Stepwise mutation of a minibinder against an Activator of Hsp90 ATPase 1 family protein

The target was an Activator of Hsp90 ATPase 1 family protein from the Parcubacteria group: MPNRVIHFEIPAEDPEKIVKFYQEVFDWKIKRWEDQDYWLVDNGKMGEYGIGGAIYKKDWMTTVVNTVGVDDVDAYVEKVKAAGGELVRGPMEIPKVGRHAVLKDPEGTLFGIIKPLPM

The starting design was a 67-residue minibinder: SVFLAFGIRFMVLLDKGAKEAEDFLAAFKKEVKNHPDDEFFKEQTPEEIQEYIDELEEEIEDYKKNQ

Structure prediction before any mutation:
């Protein structure tokens, strides 16, 4: 695992406006879940540059949250703490997906790490 | 993938309470039922999607049991 960002989350005060912006400017493929303030973004395809993400109504997560793929979540939690970061949530297993944690960098910016399940 | 994105948000919402996670999962189930041919679901079989739903429902029940 080359420790790269594999997922992004964009919080928005007005998600419908922001979704329309990205669709109009970049033709992003975006789908809303019924009446939920959550939009799935599919920008990645096999053999192409890019990653997918989500857009959702801003709540306690007020900045873009990037999730880094790693090969050992528990080890990287300890590395983050040693480097001045903080564990916020987890680690825990997400069914069918992998082991995930939410952390803060030394300036308090949220990010995630995940070890995906083998393909 | 749809599982990655949905799963990350689902687990964050579950920390807020079972109700929010239940509503979020119910919306996923409606999307699968109403739009089975949507491109977002093409990477998974119907059986894989149902198993994912079942496992997320177990997460909600485990949360309720441990409150």

All structures here were predicted, and every judgement of binding was computed from them, not measured.

The first step, F40→V/F41→Y, gave a design expected to be a stronger binder than the start. Both positions lie in a binder loop. F40 had spread across target residues K29, I30, K31, L40 and D42, whereas the compact valine kept only K31, L40 and D42. F41 had rested on target W33, which the tyrosine only grazed, so the contacts did not readily explain the gain. The pair became the running best.

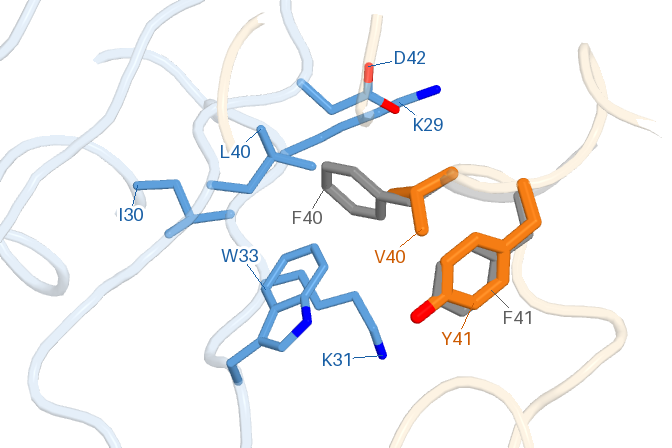
F40→V/F41→Y beside target K31, W33, L40 and D42, with old side chains in gray, new ones in orange and target residues in blue. These views use one predicted model apiece and draw its polar contacts as dashes; the text goes by what most predictions agree on, which may be fewer bonds.

With L4→Y/K16→F, both in the first helix, the design was far less likely to bind, by the model. L4 had lain lightly against target I6, H7, V97 and I114, and K16 against W60. The mutant could not be placed reliably on the target. Either aromatic ring may have been too bulky for its site.

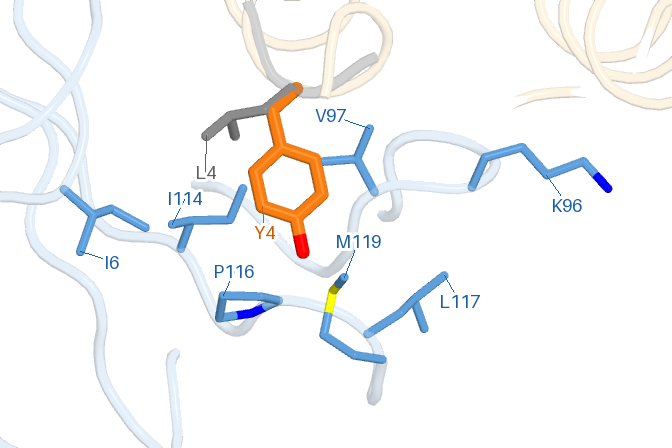
L4→Y near target I6, V97 and I114.

F6→W/E51→N was expected to weaken binding. In the first helix, F6 had leaned on target W33; tryptophan kept this contact and added Y38, including a backbone hydrogen bond. In the third helix, the neutral asparagine gave up the salt bridge from E51 to target K96. Either the larger ring or the lost charge could have been responsible.

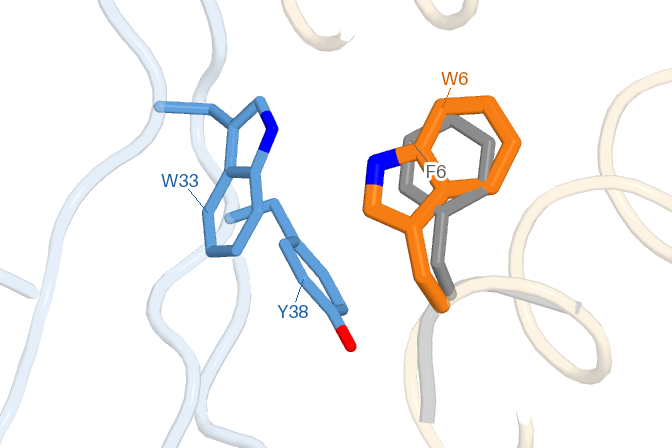
F6→W with target W33 and Y38.

R9→K/E39→D left predicted binding about the same. Lysine preserved the contacts of the first helix's R9 with target Y38 and Y56 but not its salt bridge to D59. The binder's K16 paired with that aspartate instead, perhaps compensating. Loop position 39 merely exchanged a faint contact with target K29 for one with K45. The running best was unchanged.

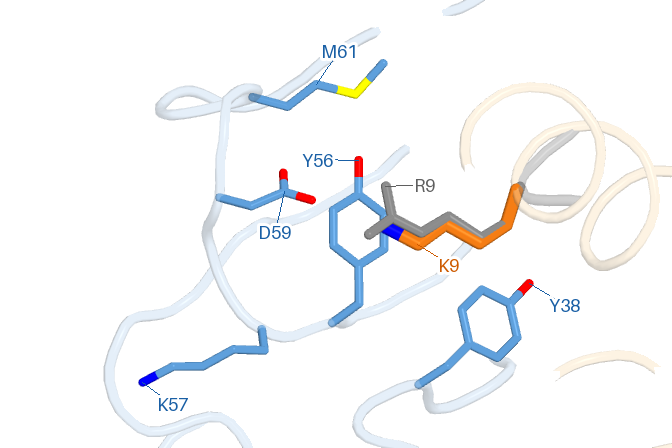
R9→K among target Y38, Y56 and D59.

E31→D, in the second helix, made the design far more likely to bind, by the model. The shorter acid retained the salt bridge to target K31 and the contact with W33, although it sat near the like-charged E34. The binder's F24 and A27 now reached target W33, and A27 also met E34. Removing one methylene group may have let the helix settle closer without sacrificing the charge pair. This design became the running best.

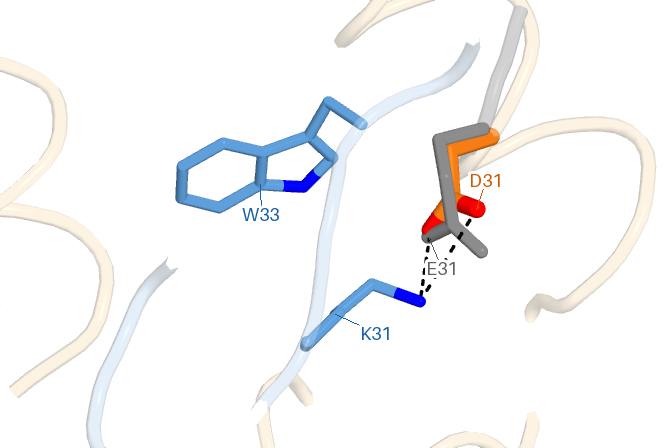
E31→D with target K31 and W33.

A much weaker binder was expected from F28→L, also in the second helix. Leucine still touched target W33, as phenylalanine had, but contacts shifted elsewhere. Among the losses, the binder's V2 left W33, F24 left Q36, and R9 no longer paired with D59. The aromatic ring probably supported an arrangement around the tryptophan that a smaller aliphatic group could not.

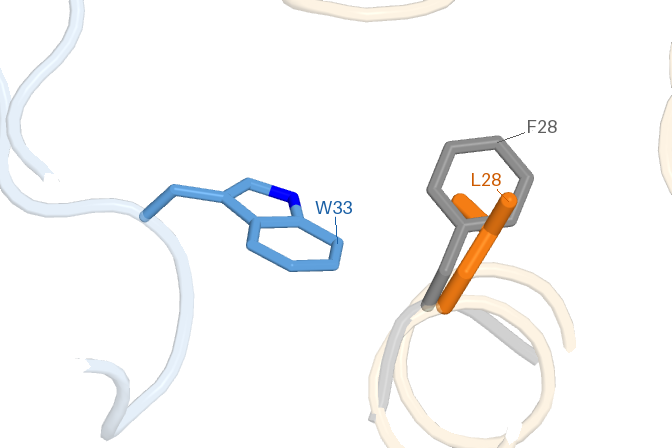
F28→L beside target W33, with the old binder superimposed on the new pose.

After F6→M/D23→Q, the model rated binding as far less likely. Methionine only brushed target W33 and Y38, where F6 had made firm contact with W33. Position 23, in the second helix, stayed at the fringe of target Q36. The binder's A27 also lost W33, and R9 its salt bridge. Loss of the ring seemed the likelier cause, though it was not tested alone.

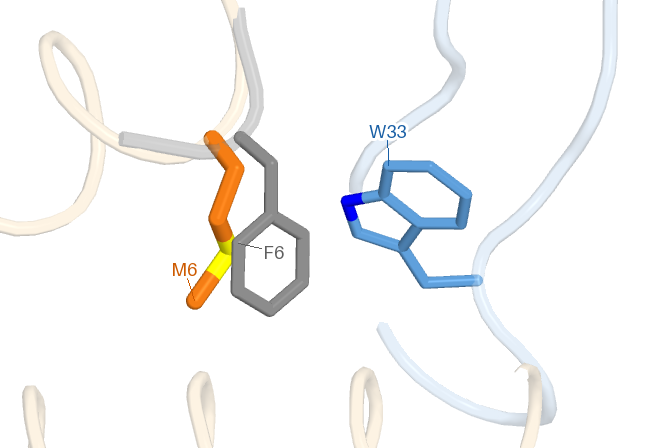
F6→M next to target W33.

The mutation V12→Q produced what was expected to be a stronger binder. Valine, in the first helix, had offered only a nonpolar contact with target W60. Glutamine hydrogen-bonded to target E9 and lay against M61, suggesting that this site rewarded a longer side chain with a polar tip. It was carried forward into the running best.

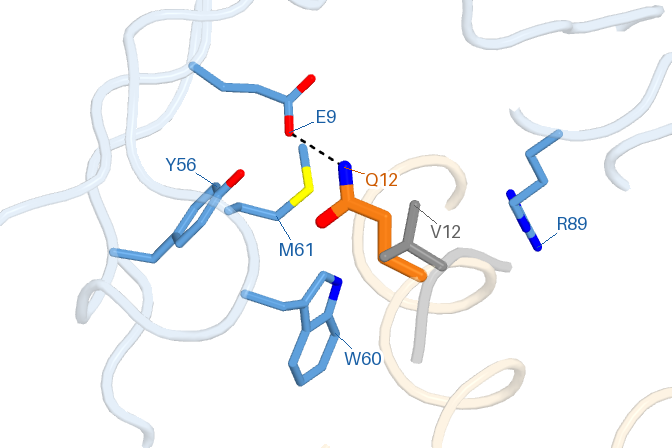
V12→Q among target E9, W60 and M61.

D38→E/E55→D made no appreciable difference to the likelihood of binding, by the model, and was not retained. In the loop, glutamate kept the salt bridge from position 38 to target K31. In the third helix, aspartate still touched target P95 and paired with K96, although the binder's E51 lost its own bridge to that lysine. Acid length appeared to matter little at these sites.

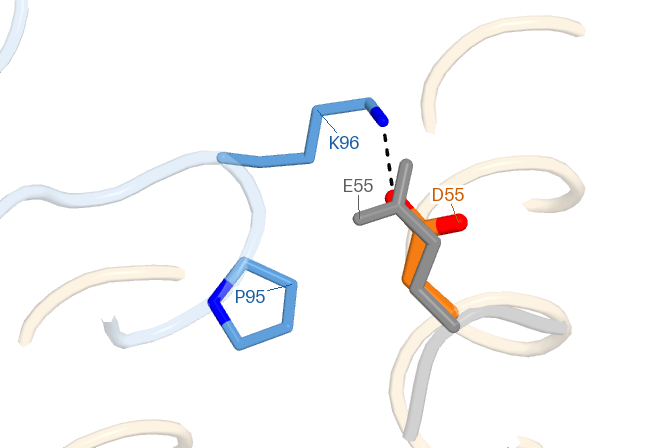
E55→D beside target P95 and K96.

V40→M lowered the modelled likelihood of binding. Methionine met the same target residues as valine, K31, L40 and D42, so the contacts offered no explanation. Together with the first step, the result hinted that a short, branched side chain suited this loop better than a long one.

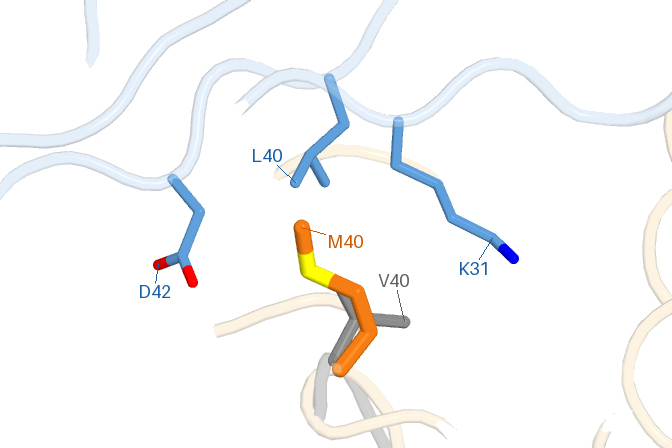
V40→M with target K31, L40 and D42.

For K16→R/Y52→F, the expected strength of binding was essentially unchanged. Arginine lay on target W60 as lysine had, keeping a long, positively charged chain beside the ring. In the third helix, phenylalanine held the tyrosine's contact with target K96 but not with P95. The hydroxyl seemed dispensable, but the running best stood.

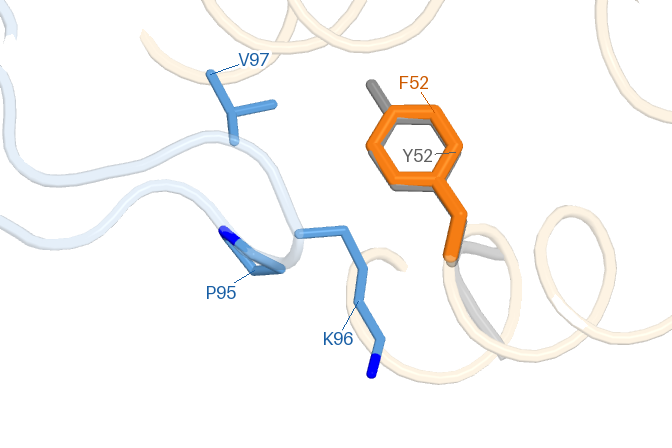
Y52→F near target P95 and K96.

The reversion D31→E was expected to give a weaker binder. Glutamate still paired with target K31 and touched W33. However, the binder's A27 and K30 lost close contact with target E34, and Y41 lost the hydrogen bond it made to W33 in the running best. This supported the inference that the shorter acid helped its neighbours fit.

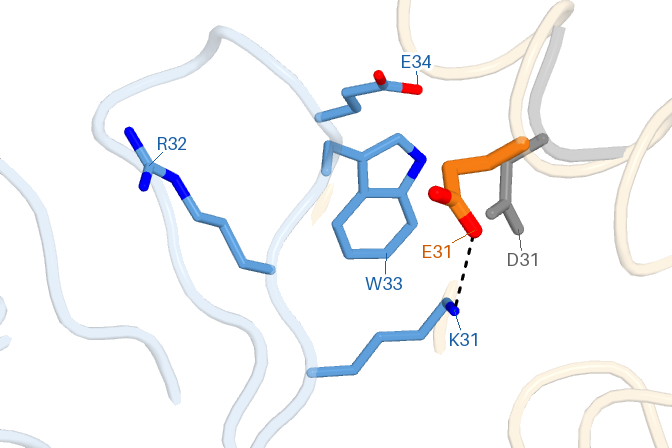
D31→E among target K31, W33 and E34.

With D38→N, the design was about as likely to bind as the running best, by the model, and the mutation was not kept. The amide remained against target K31 but could not form the aspartate's salt bridge. This loop charge apparently added little, perhaps because the binder's D31 already paired with the same lysine.

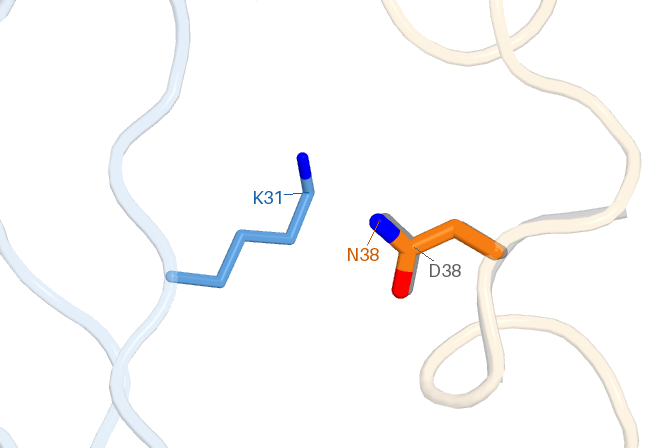
D38→N beside target K31.

Q12→P/L13→I was expected to weaken binding greatly. Proline touched target W60 but gave up the glutamine's hydrogen bond to E9 and its contact with M61. Isoleucine made no lasting contact, whereas L13 had rested on W60. The binder's R9 also lost its salt bridge. Proline lacks a backbone NH and may have distorted the first helix, although its effect could not be separated from the isoleucine's.

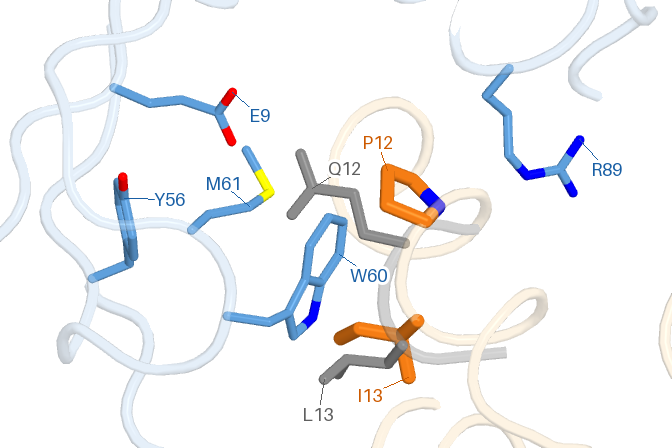
Q12→P/L13→I near target E9, W60 and M61.

R9→K, now on its own, left the design less likely to bind, by the model. Lysine kept target Y38 but lost Y56 and D59. The binder's K16 again took over the salt bridge, this time leaving W60, and Q12 lost E9 and M61. The difference from the earlier, neutral result might mean that arginine mattered more once Q12 was present, although that step had also carried E39→D.

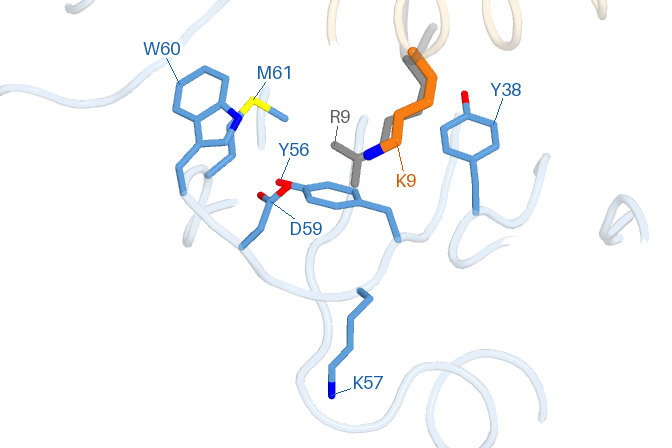
R9→K among target Y38, Y56, D59 and W60.

The model judged K16→Y/E59→D far less likely to bind. Tyrosine stayed on target W60, while the shortened acid in the third helix moved from target P95 to M92. The backbone hydrogen bond between the binder's A5 and target Y38 disappeared, as did the salt bridge from K30 to target E34. Both designs with an aromatic residue at position 16 had fared badly, but each carried another mutation.

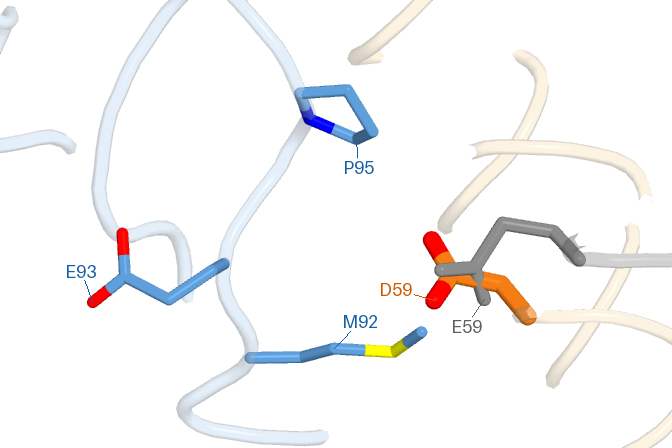
E59→D near target M92 and P95.

F6→M/Y41→F yielded a design expected to be a much weaker binder. Methionine again made only glancing contact with target W33 and Y38. Without its hydroxyl, position 41 lost the hydrogen bond to W33 and had no steady partner, and the binder's A27 also drew away from W33 and E34. Both mutations loosened the hold on the same tryptophan, which plausibly accounted for the decline.

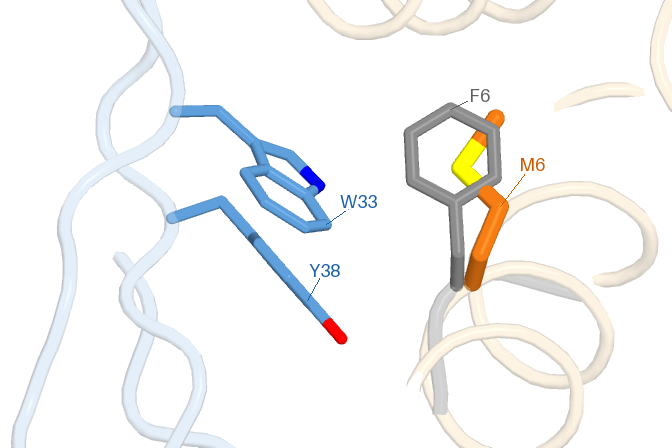
F6→M with target W33 and Y38.

The double reversion D31→E/V40→F made binding far less likely, by the model. Glutamate kept its bridge to target K31 but lay close to the like-charged E34, from which the binder's A27 and K30 lost close contact. Phenylalanine regained target K29 and I30. Because the decline exceeded that of D31→E alone, the bulky ring probably carried its own cost despite its wider reach.

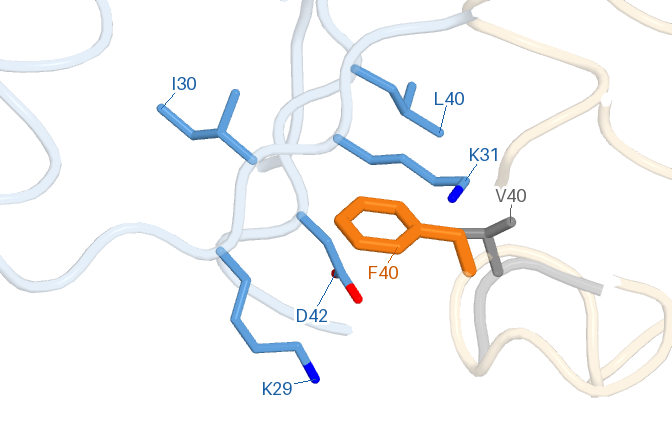
V40→F among target K29, I30, K31, L40 and D42.

The best design overall therefore came from the V12→Q step and carried V12→Q/E31→D/V40 and Y41 in place of the two loop phenylalanines. Its interface was predicted with confidence, and it was expected to be a much stronger binder than the start.

Its sequence was: SVFLAFGIRFMQLLDKGAKEAEDFLAAFKKDVKNHPDDEVYKEQTPEEIQEYIDELEEEIEDYKKNQ

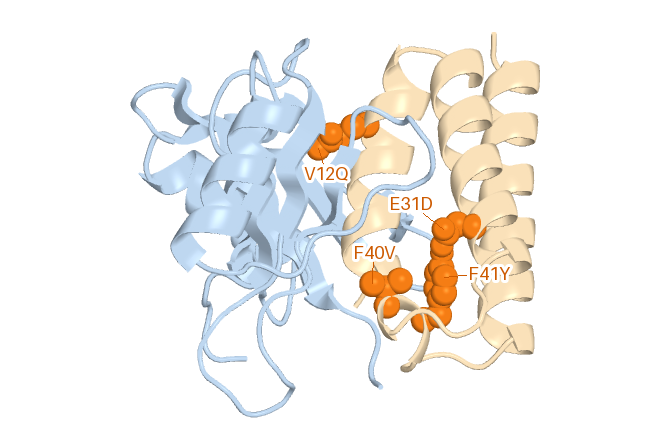
The final complex, with the target in pale blue, the binder in pale orange and the side chains that differ from the start as orange spheres.

The predictions favored a binder that enclosed target W33, with phenylalanine at position 28, probably phenylalanine at 6 and a hydrogen-bonding tyrosine at 41, and with V2 and A27 alongside. Around target K31, they favored a short acid at position 31 and a compact valine at 40. On the first helix, they favored arginine at 9, spanning target Y38, Y56 and D59, and glutamine at 12, reaching target E9. The binder's I8 against target H7 and H100, and D15 paired with R89, also lined the interface but were never varied. The third helix covered target P95 and K96, where positions 52 and 55 tolerated conservative changes, as did loop position 38 beside K31.

The predictions disfavored leucine at position 28, the longer acid at 31, larger side chains at 40 and, with Q12 present, lysine at 9. On less direct evidence from paired mutations, they also weighed against replacing F6, placing proline in the first helix, and introducing aromatic rings at 4 or 16.